An arginine in a surface loop, with a long aliphatic stem and a positively charged tip, was the most distinctive residue of this binding site. It belonged to a lipopolysaccharide-assembly protein from Bacteroidota, of which the sequence below may be one domain. The binder was a nanobody of 114 residues. All structures and outcomes here were model predictions, and experiments might show different effects on binding.

Target: MRVLSIIVLLLTTGLTSCWPTSVSFNDTGSLHACLKHFQMDPLENSAPNAPINYPIELTEAIKSGIQNNTRLLLSGENTKPQVTITGKITNYVVSPIALQEGDNAAQNRLTVSATMDIYFDCPNDNYTHEMKVVSTRFADYNSSQDISSIESQLLSEINTQIVQDVINQILSNW

Starting nanobody: QVQLQESGGGLVQAGGSLRLSCAASGSISDDDVVGWYRQAPGKQREFVAISFDGFTNYAGSVKGRFTISRDNAKNTVYLQMNSLEPEDTAVYYCNVVKGNNEYWGQGTQVTVSA

Residues are numbered sequentially along each chain, not by an antibody scheme. The arginine was the target's Arg71, in a site built mostly of loops, flanked by His37 on a strand and Gln67 and Asn68 in a helix. The starting nanobody engaged it chiefly through CDR2 and neighboring framework residues. Substitutions were always in the nanobody, and each trial was compared with the baseline, the best design up to that point.

Trial 1 paired Asn57Ser in CDR2 with Val97Leu in CDR3, and predicted affinity fell. Asn57 had hydrogen bonded to the target's backbone at Gln67, Thr70 and Leu72 and rested against its Leu73, while Val97 had touched the target's Ala33. The variant could not be placed reliably. Serine may have been too short to reach the backbone, or leucine too large for its spot.

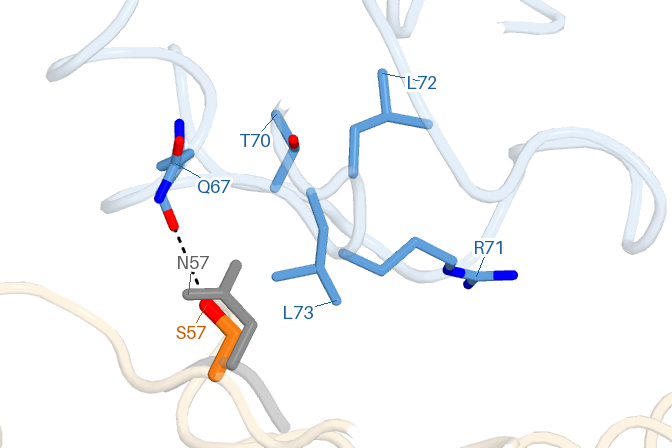
Asn57Ser near the target's Gln67, Thr70, Leu72 and Leu73, with the old side chain in gray, the new one in orange and target residues in blue. Only one of the repeated predictions is pictured each time, with dashes for its possible hydrogen bonds; the description keeps to bonds found in a majority of the models.

In trial 2, Phe52Asp and Asn57Ile, both in CDR2, were computed to be unfavorable. The Phe52 ring had lain against the target's Lys36 and His37, and no dependable binding geometry emerged for the variant. Aspartate removed that broad surface, and isoleucine had no side-chain group for hydrogen bonding, so either could have been responsible.

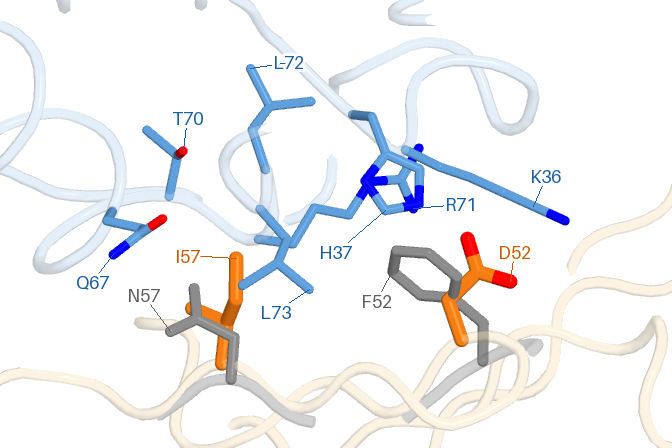
Phe52Asp and Asn57Ile laid onto the baseline pose, near the target's Lys36, His37, Gln67 and Thr70.

Trial 3 made Phe52Leu alone, giving what was expected to be a weaker binder. Its position on the target was uncertain. Leucine preserved hydrophobicity, which suggested that the ring's size or flatness mattered against the target's Lys36 and His37 in this baseline.

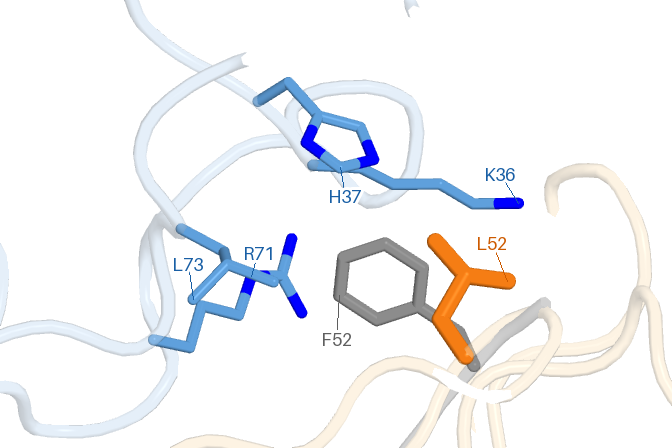
Phe52Leu laid onto the baseline pose, beside the target's Lys36 and His37.

Phe52Asp by itself, in trial 4, was predicted to be harmful. A carboxylate could in principle pair with the target's Lys36, but no convincing complex appeared. In this setting, the added charge apparently did not make up for the lost packing.

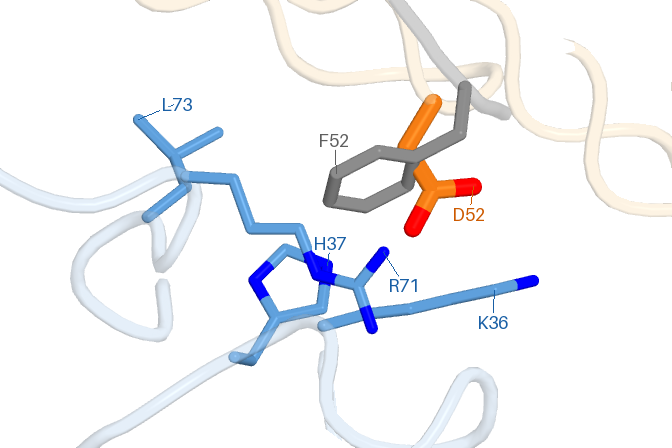
Phe52Asp laid onto the baseline pose, beside the target's Lys36 and His37.

With Phe52Tyr in trial 5, predicted affinity dropped. Tyrosine kept the ring and added only a hydroxyl, yet the variant had no well-defined pose. The hydroxyl may have lacked room or a partner, though the contacts did not settle this.

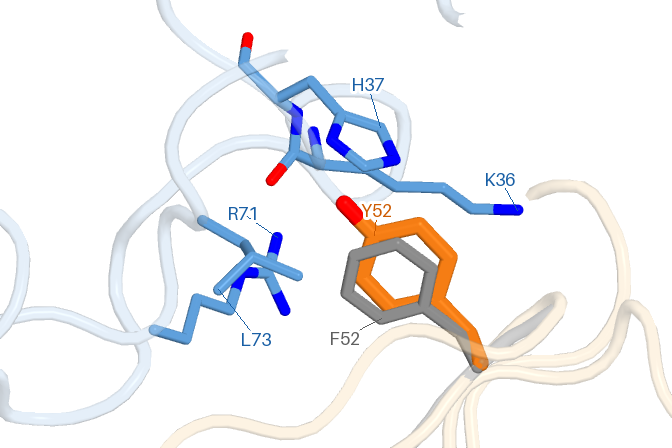
Tyrosine from Phe52Tyr overlaid on the baseline pose, near the target's Lys36 and His37.

Trial 6 combined Asp31Tyr in CDR1 with Ile50Phe in CDR2 and was computed to be unfavorable. Asp31 had only grazed the target's Lys36, whereas Ile50 had sat against its Arg71. The variant found no reliable fit. Crowding at the arginine was plausible, but both side chains had grown at once.

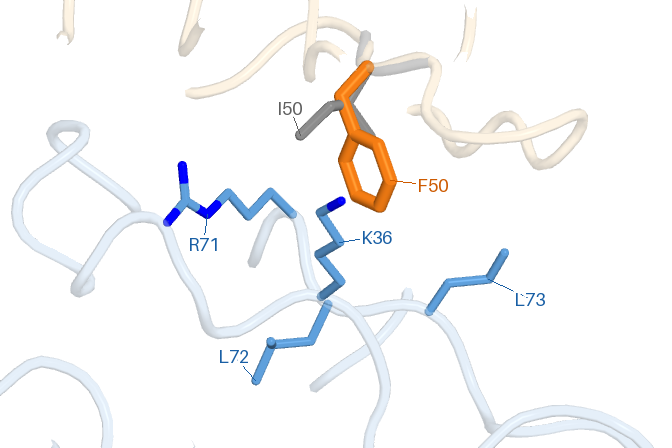
Ile50Phe laid onto the baseline pose, near the target's Arg71 and Leu73.

The CDR2 substitutions Phe55Tyr and Thr56Pro, in trial 7, yielded an expected weaker binder. Phe55 had covered the target's His37, Leu73 and Thr79, and Thr56 had just brushed Leu73. The new arrangement was unresolved. Proline restricts the backbone and removes its amide hydrogen, so a distorted loop was as plausible as a misplaced hydroxyl.

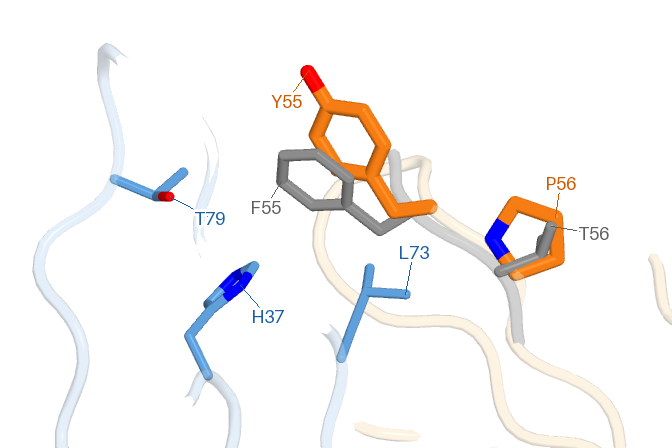
Phe55Tyr and Thr56Pro laid onto the baseline pose, near the target's His37, Leu73 and Thr79.

Trial 8 introduced Phe52Ile and Asn57Glu, which together were predicted to be harmful. Again there was no trustworthy pose. Isoleucine gave up the ring that had met the target's Lys36 and His37, and glutamate, unlike asparagine, could not donate side-chain hydrogen bonds to backbone carbonyls. Their separate costs were unknown.

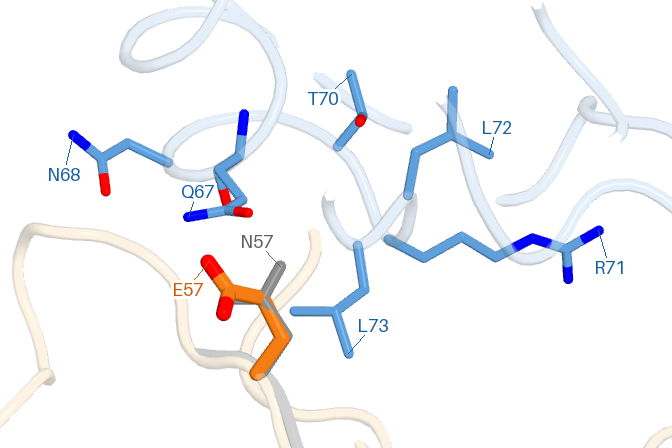
Asn57Glu laid onto the baseline pose, near the target's Gln67, Thr70 and Leu72.

In trial 9, Asp53Asn in CDR2 lowered predicted affinity. Asp53 had formed a salt bridge with the target's Lys36, and its neutral counterpart could not be positioned with confidence. Since the two side chains are similar in shape, the charge probably helped to hold this particular pose.

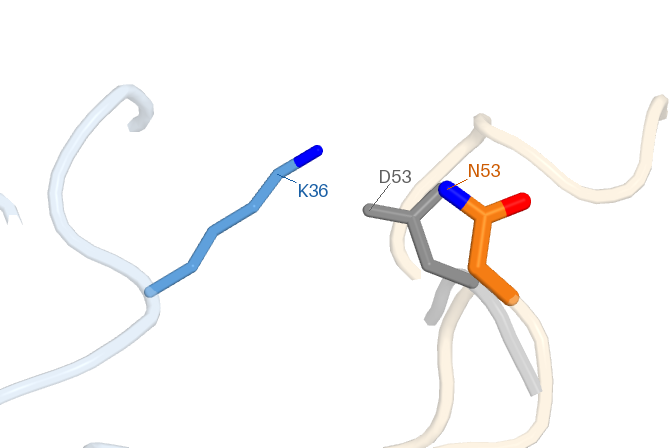
Asp53Asn laid onto the baseline pose, beside the target's Lys36.

Trial 10 joined Val33Leu in CDR1 with Ile50Val in CDR2, and predicted affinity rose sharply. Val33 had scarcely reached the target's Lys36, but Leu33 lay against both Lys36 and Arg71. The smaller Val50 kept its contact with Arg71, and the nanobody shifted on the target. Lysine and arginine offer nonpolar stems to aliphatic side chains, and lengthening one residue while trimming the other may have fitted those stems better. Neither substitution was tested alone, and both entered the baseline.

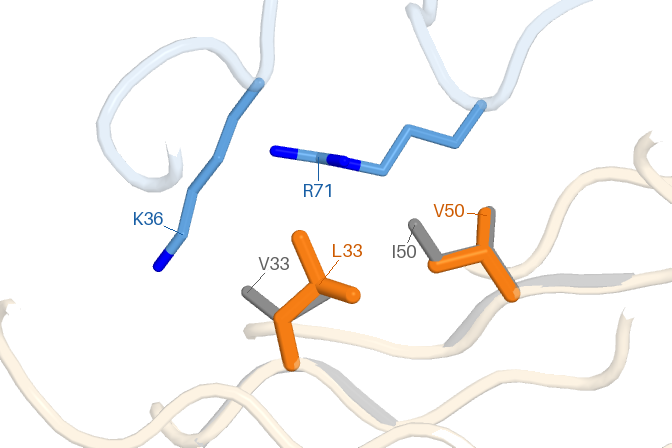
Val33Leu and Ile50Val beside the target's Lys36 and Arg71, with the old binder laid onto the new pose.

Phe52Asp returned in trial 11 alongside Phe55Glu, and the pair was predicted to be harmless, though no improvement. Phe52, which by now also touched the target's Leu73, gave way to an aspartate that hardly met Lys36. Glu55 exchanged the ring's packing for a hydrogen bond to the target's His37. The pose moved, and the nanobody's Asp53 lost its salt bridge. The contacts did not explain why so much loss was tolerated, but Phe52 was evidently not indispensable in every context. The baseline stayed as it was.

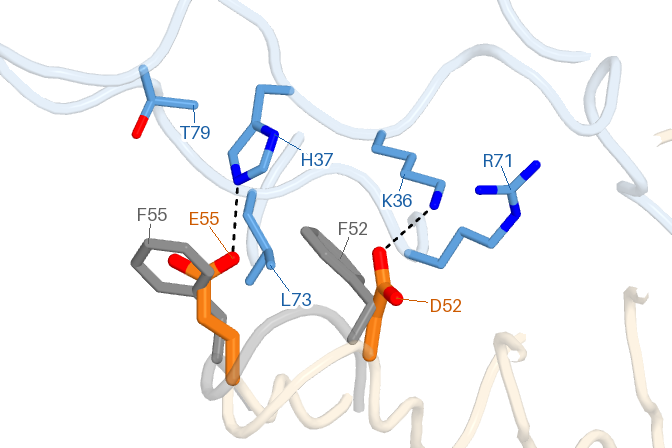
Phe52Asp and Phe55Glu near the target's Lys36, His37 and Leu73.

Trial 12, Tyr103Lys in CDR3, left predicted affinity about unchanged. Neither side chain made a lasting contact with the target, which fitted the neutral result, although the pose shifted. The substitution was not kept.

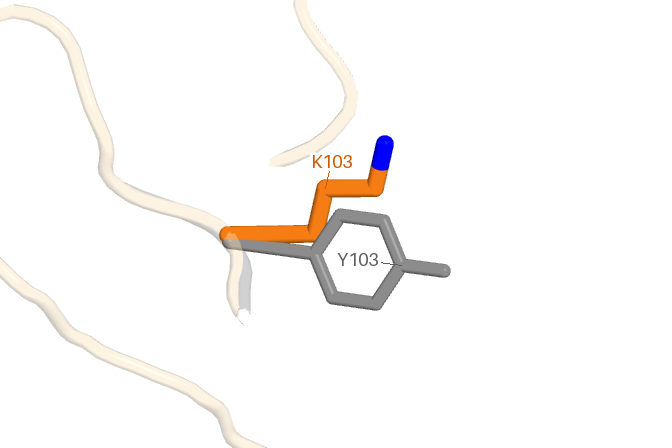
Tyr103Lys with the old binder laid onto the new pose, and no target residue close enough to be drawn.

Trial 13 made Phe55Val, and the variant was expected to be a stronger binder. Valine retained the contact with the target's Leu73 but not those with His37 and Thr79. As the nanobody repositioned, its Glu102 gained a salt bridge to the target's Arg71. It lost the Asp53 salt bridge and an Asp31 backbone hydrogen bond, both with the target's Lys36, as well as the bond from Asn57 to the target's Leu72 backbone. The smaller side chain may have allowed a better overall seating. Val55 was carried forward.

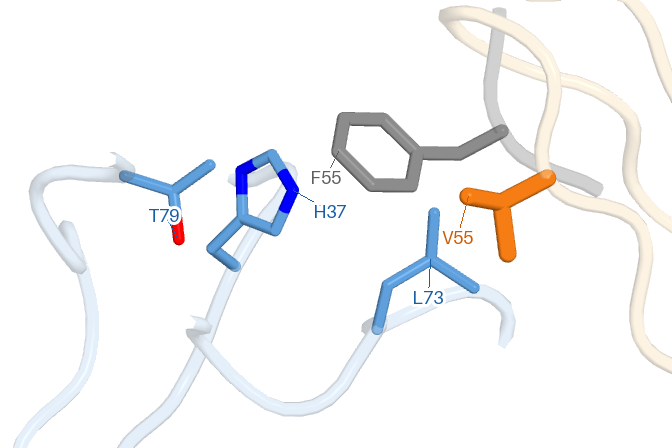
Phe55Val beside the target's His37, Leu73 and Thr79.

Asn57Phe, in trial 14, was computed to be strongly unfavorable. Asn57 had still been hydrogen bonded to the target's Gln67 backbone, and with phenylalanine no credible pose remained. This was the first substitution to isolate the position. Together with the serine, isoleucine and glutamate variants, it suggested a need for an amide of the right reach.

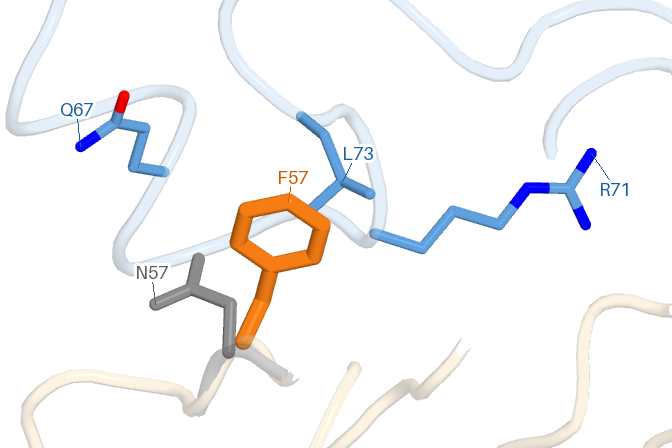
Asn57Phe laid onto the baseline pose, near the target's Gln67, Arg71 and Leu73.

Trial 15 brought Asn100Ser and Glu102Tyr into CDR3, and the pair was predicted to be helpful. Ser100 kept the hydrogen bond to the target's Asp125 without the asparagine's packing. Tyr102 replaced the salt bridge to the target's Arg71 with a hydrogen bond, bonded to the backbone of its Leu31, and lay against Leu31 and Ala33. Elsewhere, the nanobody's Gln44 gained contact with the target's Thr28, and Val50 with Leu73. Tyrosine's combination of ring and hydroxyl may have suited this partly polar patch, but the gain belonged to the pair, and both were kept.

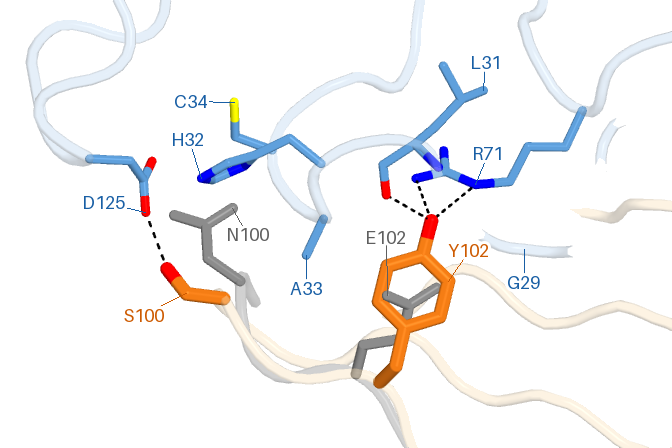
Asn100Ser and Glu102Tyr near the target's Leu31, Ala33, Arg71 and Asp125.

The best design overall carried Val33Leu, Ile50Val, Phe55Val, Asn100Ser and Glu102Tyr. It was expected to be a far stronger binder than the start, and its interface was modelled with confidence.

Final nanobody: QVQLQESGGGLVQAGGSLRLSCAASGSISDDDLVGWYRQAPGKQREFVAVSFDGVTNYAGSVKGRFTISRDNAKNTVYLQMNSLEPEDTAVYYCNVVKGSNYYWGQGTQVTVSA

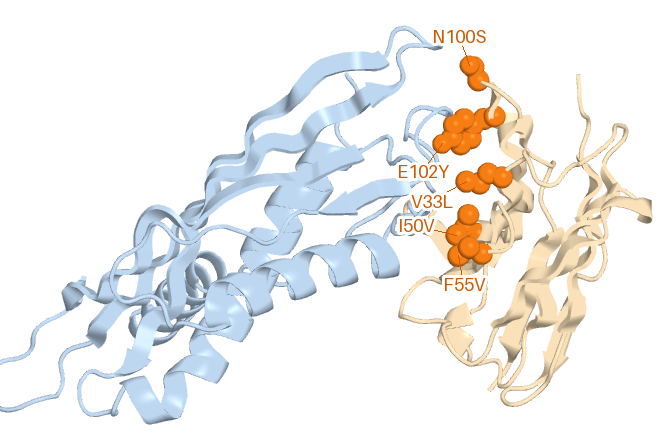
The whole final complex, with the target in pale blue, the binder in pale orange and the side chains that differ from the start as orange spheres.

The predictions favored surrounding the target's Arg71 with fitted nonpolar side chains, namely the nanobody's Leu33, Phe47 and Val50, plus a hydrogen bond from Tyr102. They favored compact valine at binder position 55 against the target's Leu73, asparagine at 57 for the Gln67 backbone, and a small polar residue at 100 facing Asp125. Phenylalanine at 52, over the target's Lys36 and His37, remained the safest choice. The unaltered framework also carried the interface, with Tyr37, Gln44, Arg45, Phe47 and Trp104 along the target's Asp27 to Gly29, and Gly60 and Lys63 bonding to its Asn68.

The predictions argued most clearly against replacing the nanobody's Asn57 and, from paired substitutions only, against a ring at 50 or proline at 56. Salt bridges to the target's Lys36 and Arg71 were each given up as predicted affinity rose, so overall fit appeared to matter more than preserving any one charge pair.